User: The target is a response regulatory domain-containing protein from Sphingomonadales.

Target sequence: MSCDYDGRGADGVMADSKGREREGMAEGKSILVVEDEAMIGMMLEDYLETLGYRLHGIAMSVDDACDQARQGGFDAALIDCNLQGEKSWPVADILAERGVPFVFATGGMADDLPQQHASRPTLAKPFTIGAVERALGKVLAAG

Starting binder: SFRERVRRAKAELVGLHKRYLEAAKKVDDNELARELFYVRLEAFRLLKEIEEGAEPDEEKLERLRELIAEIREMVREFREEVRRAQ

Modelled complex:
Amino acid sequence: MSCDYDGRGADGVMADSKGREREGMAEGKSILVVEDEAMIGMMLEDYLETLGYRLHGIAMSVDDACDQARQGGFDAALIDCNLQGEKSWPVADILAERGVPFVFATGGMADDLPQQHASRPTLAKPFTIGAVERALGKVLAAG
Amino acid sequence: SFRERVRRAKAELVGLHKRYLEAAKKVDDNELARELFYVRLEAFRLLKEIEEGAEPDEEKLERLRELIAEIREMVREFREEVRRAQ
Repeated sequence: MSCDYDGRGADGVMADSKGREREGMAEGKSILVVEDEAMIGMMLEDYLETLGYRLHGIAMSVDDACDQARQGGFDAALIDCNLQGEKSWPVADILAERGVPFVFATGGMADDLPQQHASRPTLAKPFTIGAVERALGKVLAAG
Repeated sequence: SFRERVRRAKAELVGLHKRYLEAAKKVDDNELARELFYVRLEAFRLLKEIEEGAEPDEEKLERLRELIAEIREMVREFREEVRRAQ
């Protein structure tokens, strides 16, 4: 028993903090953020980091987001419904075709969603980190 | 100096932001958390304006310090609320 502290304290943390059950789907999963305001994107990056996700990138226009959605390489997306006056529906359509889960961010008007995406999880602005966690966890679990 | 004071303000804002996020992970829908989103966003926007400005803007820095003080109080209240709910 003389060195039991190291057997528990040093490497006894099985799942490092990012592997907790609440974040079981987070395990370094990468998230594409589609958001046209840089400061909101930065805040979302901090949310994702706090939750154990990795930021894949921030797409700030529909065209860039569509390009990134076609390229893939991320596990889920959080996409604002409006990008500088344009709807993000083309991005959502590409993600859906590719089977990539996503969550809509709305300005509080969730009834703006097209019918083919009416069942997608939504986050009304203003976000809370707990709501982000719940929404991303749901779409990643449903797979 | 002005730059040093901006750096200190930024450090406090970032620290409050991180401390808030750790507490907020367990709260899904909360009126104070929703208000804190906008106040924090405004503070970060103003910080960016100050950092990108060509010359010192004391009026903006004073406004940022006021927002930080408001955020500090709101985060303290939020953390107490979360603690009581547990």

Reply: Every structure and effect on binding described here comes from computation, not experiment.

User: In the first round, does Lys26→Arg/Arg40→Phe improve binding over the starting binder?

Reply: Yes, predicted binding improves, and this becomes the template, the design that further mutations build on. In the binder's second helix, Arg40 lies against target Met43 and hydrogen-bonds to Tyr47, whereas Phe40 only grazes Met43. Position 26, in the first helix, makes no lasting contact with either side chain. These contacts don't explain the gain, and neither mutation can take the credit alone.

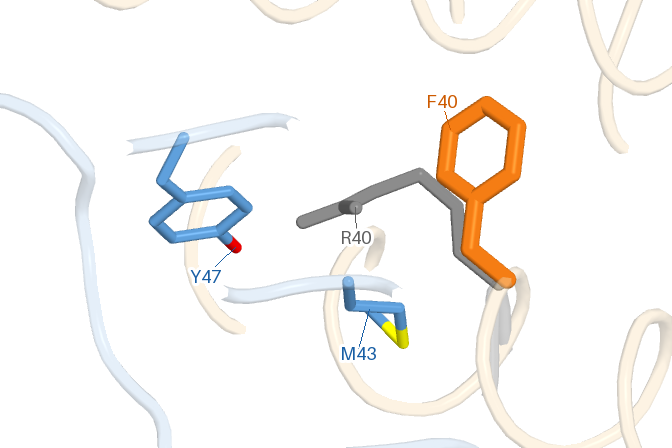
Arg40→Phe beside target Met43 and Tyr47, with the old side chain gray, the new one orange and target residues blue. In every panel, a dashed line is a polar contact in that particular model; the discussion ignores those that don't recur across predictions.

User: Would you expect Phe37→Met/Arg45→Ser to destabilise the complex?

Reply: Yes, it is predicted to be far less stable. In the template's second helix, Phe37 rests on target Met43, Pro126 and Phe127, while Arg45 forms a salt bridge with Glu37 and touches Met39. The variant has no reliable pose. Losing the ring, the charge or both could be responsible.

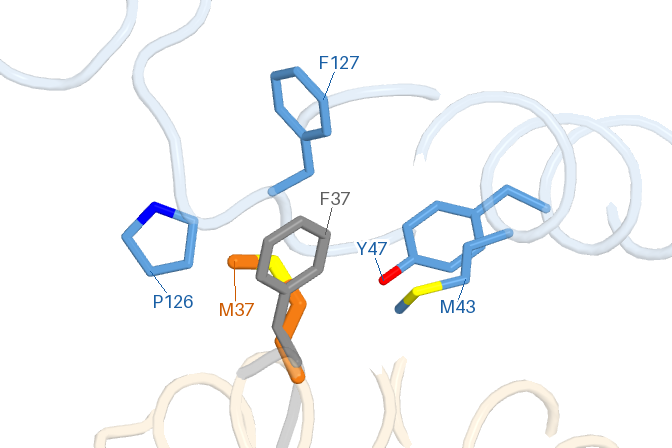
Phe37→Met overlaid on the template's pose, with target Met43, Tyr47, Pro126 and Phe127.

User: Could Lys25→Arg give a tighter hold?

Reply: No, the modelled hold is looser. Lys25, in the first helix, lies against target Thr50 and Ile129. Arginine instead hydrogen-bonds to the Thr50 backbone, touches Leu51 and pairs with Glu133. The new polar links apparently don't make up for the lost packing.

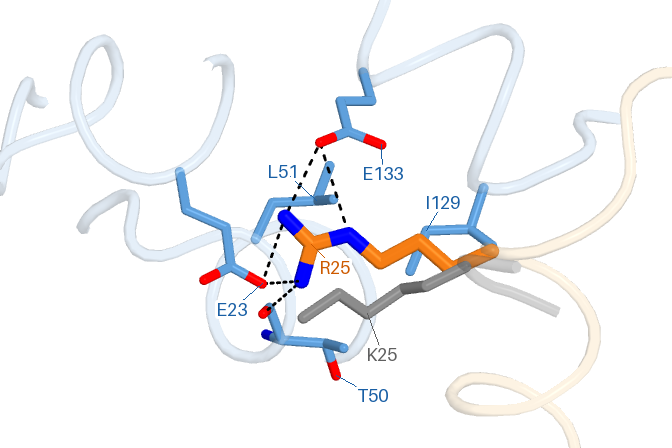
Lys25→Arg with target Thr50, Leu51, Ile129 and Glu133.

User: What does Arg45→Tyr do to binding?

Reply: Predicted binding becomes much weaker, and no dependable pose emerges. Tyrosine cannot reproduce the salt bridge to target Glu37, and its rigid ring may fit poorly where a flexible chain lies beside Met39.

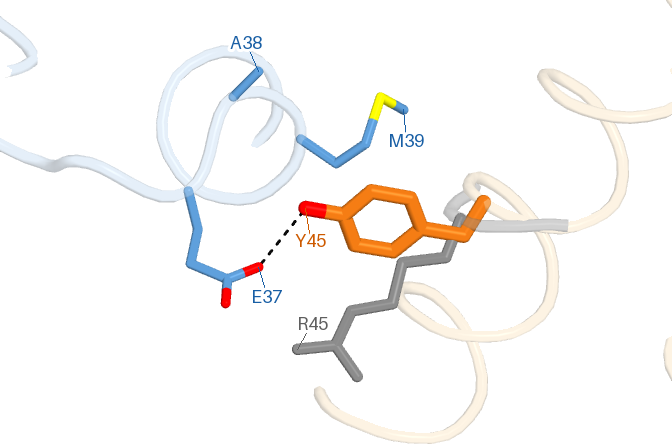
Arg45→Tyr with target Glu37, Ala38 and Met39.

User: If we make Arg34→Ser, do we lose affinity?

Reply: Yes, computed affinity falls. Arg34, in the second helix, leans on target Pro126, while serine hardly reaches Pro126 or Thr128. The binder's loop residue Asp28 also loses a backbone hydrogen bond with Thr128. Arginine's length probably helps it cover this target loop.

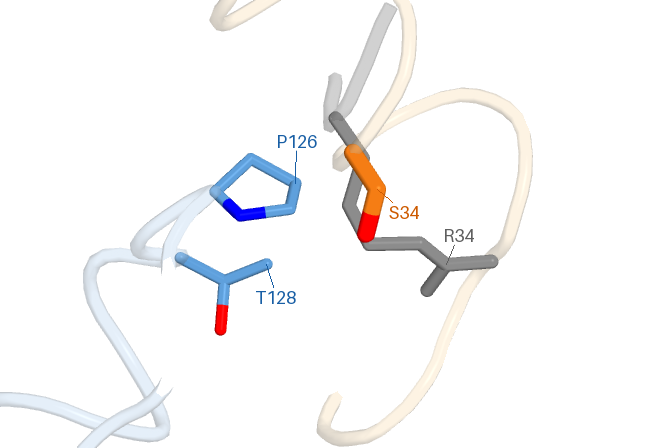
Arg34→Ser with target Pro126 and Thr128.

User: Claim: Lys25→Asn and the template bind about equally. True or false?

Reply: True, according to the prediction, so the template stays. Asparagine trades Thr50 and Ile129 for a hydrogen bond to target Asp46 and contact with Tyr47. The binder shifts: its His17 moves from Asp46 to Met39 and Met42, its Leu21 moves from Ile129 to Met43, and Asp28 loses its bond with Thr128. Gains and losses seem to cancel.

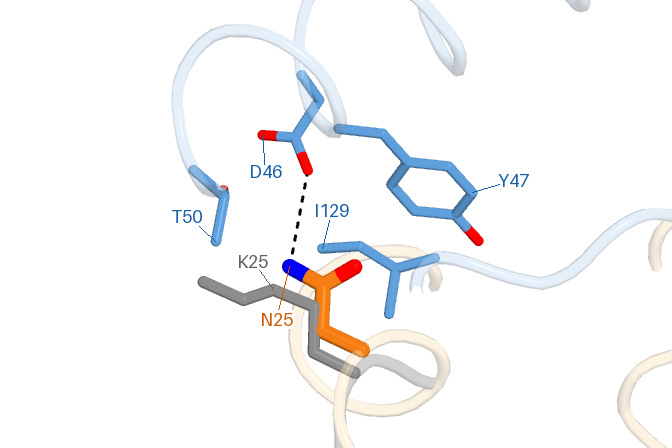
Lys25→Asn with target Asp46, Tyr47, Thr50 and Ile129.

User: Compared with the template, does Arg34→Val/Tyr38→Phe improve binding?

Reply: No, predicted binding declines sharply. Phe38 keeps tyrosine's contact with target Pro126, but Val34 scarcely reaches that proline. The pose shifts, binder Val14 meets target Tyr5, and the Asp28 bond with Thr128 goes. Shortening residue 34 may again be costly, though the missing hydroxyl at 38 could also matter.

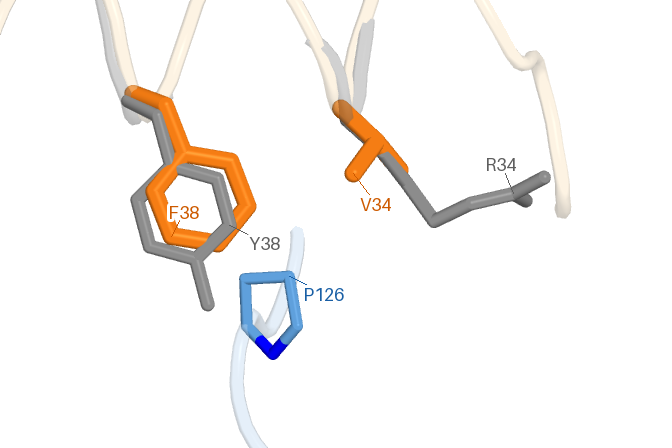
Arg34→Val/Tyr38→Phe with target Pro126.

User: Would Lys25→Tyr destabilise the complex?

Reply: Yes, the predicted loss of stability is large. Tyrosine leaves target Thr50 and Ile129 for Met14, Leu51 and Glu133. Like arginine, it turns toward Leu51 and Glu133, which suggests that reaching this patch is a poor trade.

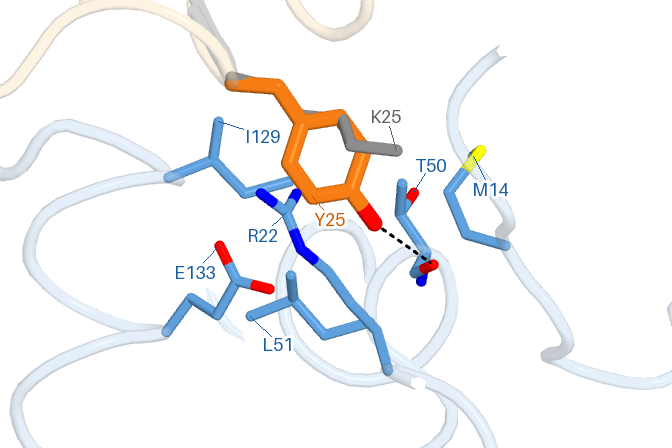
Lys25→Tyr with target Met14, Thr50, Leu51, Ile129 and Glu133.

User: Could Arg45→Trp tighten the hold?

Reply: No, the computed hold is far looser, and the binder cannot be placed with confidence. As with tyrosine, a bulky neutral ring seems a poor substitute for a flexible cation beside target Glu37 and Met39.

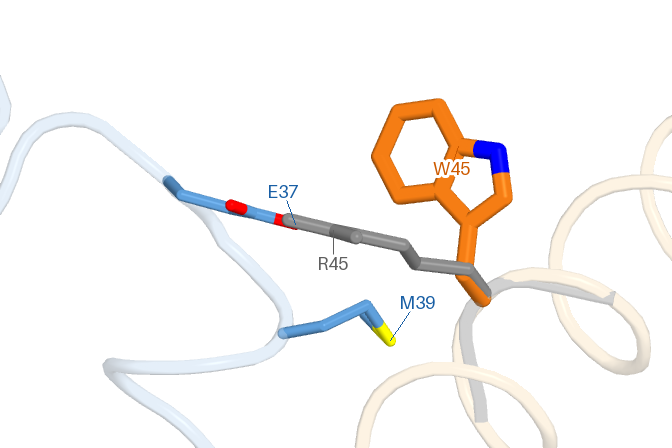
Arg45→Trp overlaid on the template's pose, with target Glu37 and Met39.

User: What consequence does Leu41→Arg have?

Reply: Predicted binding becomes stronger, making this the new template. Leu41, in the second helix, touches target Met39, Ile40 and Met43. Arginine keeps Met39 and forms a salt bridge with Glu37, despite the like charge of Lys125 nearby. The binder shifts much as with Asn25: His17 moves onto Met39 and Met42, Leu21 moves onto Met43, and Asp28 loses its bond with Thr128. That shift brings no net gain with Asn25, so the added charge pair may be what helps.

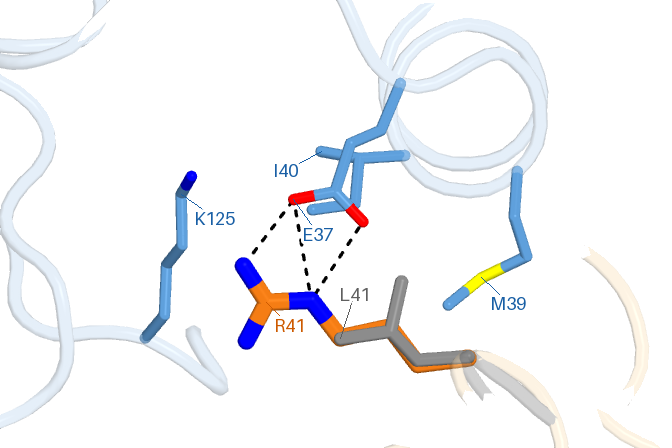
Leu41→Arg with target Glu37, Met39, Ile40 and Lys125.

User: Does His17→Leu cost us affinity?

Reply: No, computed affinity rises, and the template takes on Leu17. Both side chains reach from the first helix to target Met39 and Met42, although binder Arg41 now loses contact with Met39. Nonpolar leucine probably suits these methionines better than a polar imidazole ring does.

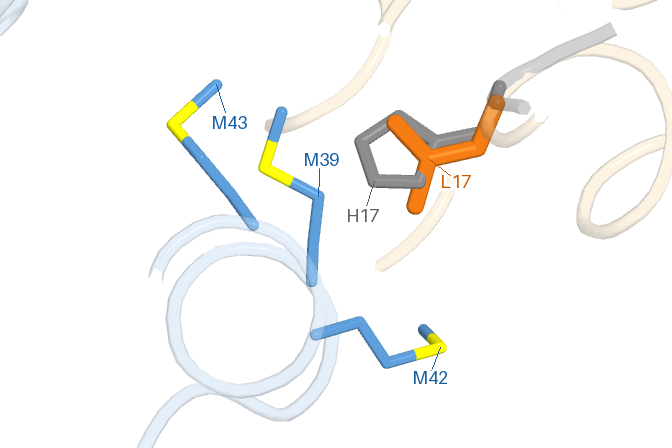
His17→Leu with target Met39, Met42 and Met43.

User: Claim: Lys25→Leu/Asp28→Ser binds about as well as the template. True or false?

Reply: False; it is predicted to bind worse. In the current pose, Lys25 runs along target Asp46, Tyr47, Thr50 and Ile129, with a salt bridge to Asp46 and a hydrogen bond to Thr50. Leucine keeps most of the packing but neither polar link. Residue 28 only brushes the target before and after, so position 25 is the likelier cause, though it isn't isolated.

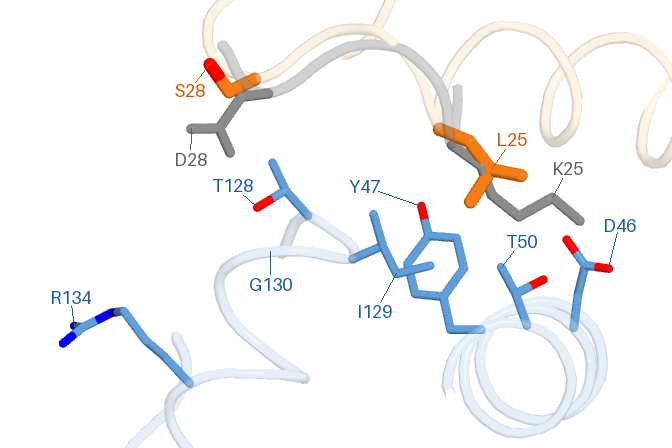
Lys25→Leu/Asp28→Ser with target Asp46, Tyr47, Thr50, Thr128, Ile129 and Arg134.

User: Does going back with Arg41→Leu improve binding?

Reply: No, predicted binding is on a par, and Arg41 stays. Leucine gives up the salt bridge to target Glu37 but touches Glu37 and Ile40 and avoids the like charge near Lys125. Binder Arg45 also settles against Glu37. With Leu17 present, the charge at 41 appears dispensable.

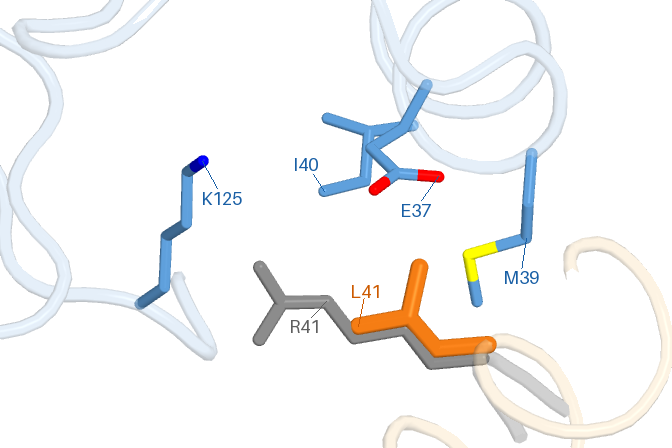
Arg41→Leu with target Glu37, Met39, Ile40 and Lys125.

User: Would you expect Leu21→Phe to destabilise the complex?

Reply: No, modelled stability stays about the same, and Leu21 is retained. From the first helix, both residues touch target Met43 and Asp46, and the ring exchanges Tyr47 for Met42. Either hydrophobic side chain seems to cover this surface adequately.

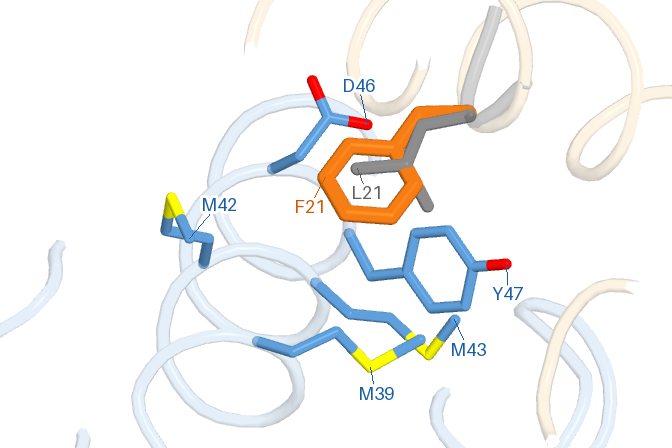
Leu21→Phe with target Met42, Met43, Asp46 and Tyr47.

User: Could Leu17→Met/Phe40→Leu give a tighter hold?

Reply: No, the predicted hold is similar, so neither is adopted. Met17 keeps target Met39 and Met42 and adds Met43, while Leu40 hardly touches Met39, which Phe40 rests against. A gain may offset a loss, or both changes may be neutral.

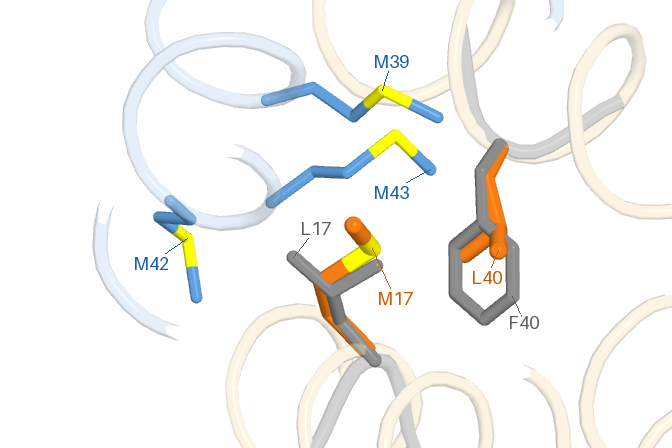
Leu17→Met/Phe40→Leu with target Met39, Met42 and Met43.

User: What effect does Arg45→Lys have?

Reply: Essentially none on predicted binding, and Arg45 remains. Lysine makes only glancing contact with target Glu37, so that salt bridge is not essential here. A flexible positive chain near the acid may suffice, particularly now that binder Arg41 also pairs with it.

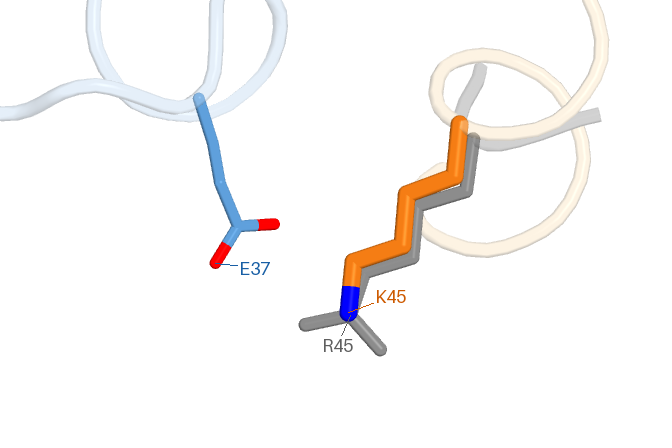
Arg45→Lys with target Glu37.

User: If we make Lys25→Ser/Arg41→Glu, do we lose affinity?

Reply: Yes, computed affinity falls steeply. Serine loses lysine's contacts with target Asp46, Tyr47 and Thr50 and only grazes Ile129. Glu41 puts a negative charge beside target Glu37, replacing attraction with likely repulsion. Binder Asp28 gains a salt bridge with Arg134, apparently too little to compensate. Either mutation could account for the drop.

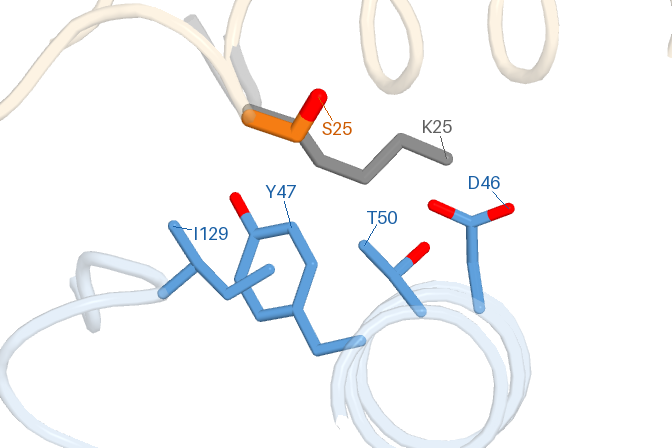
Lys25→Ser, one of the two mutations, with target Asp46, Tyr47, Thr50 and Ile129.

User: Which design is best overall?

Reply: The template carrying His17→Leu/Lys26→Arg/Arg40→Phe/Leu41→Arg. It is predicted to bind far better than the starting binder, with a confidently modelled interface.

Its sequence is: SFRERVRRAKAELVGLLKRYLEAAKRVDDNELARELFYVFREAFRLLKEIEEGAEPDEEKLERLRELIAEIREMVREFREEVRRAQ

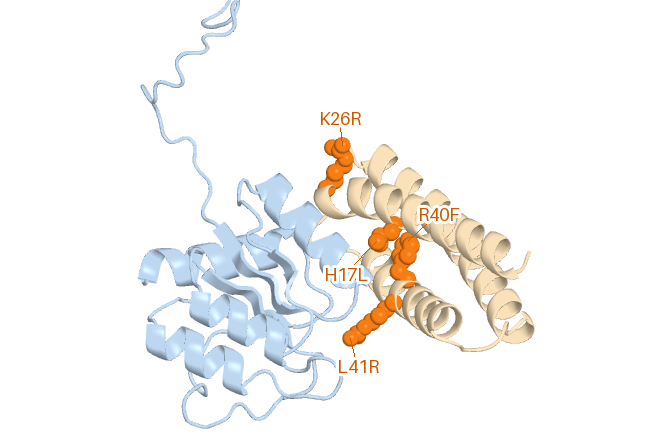
The final complex, with the target pale blue, the binder pale orange and side chains that differ from the start as orange spheres.

User: What does this target want from a binder?

Reply: The predictions favor nonpolar cover for target Met39, Ile40, Met42 and Met43, supplied by binder Leu17, Leu21, Phe37, Phe40 and Phe44. Leucine beats histidine at 17, and 21 accepts leucine or phenylalanine. Phe37 and Phe40 never change on their own, and Phe44 never changes, so their individual worth is uncertain.

Around that patch, they favor long, flexible, positive side chains. Lys25 lies along target Tyr47, Thr50 and Ile129 and pairs with Asp46; only asparagine matches it, on an earlier template. Near target Glu37, position 45 takes arginine or lysine, and 41 takes arginine or, alongside Leu17, leucine. Binder Arg34, Phe37 and Tyr38 cover target Pro126.

The predictions argue against aromatic rings at 45, arginine or tyrosine at 25 and short side chains at 34. Leucine or serine at 25 and an acid at 41 also look unfavorable, though that evidence comes only from paired mutations.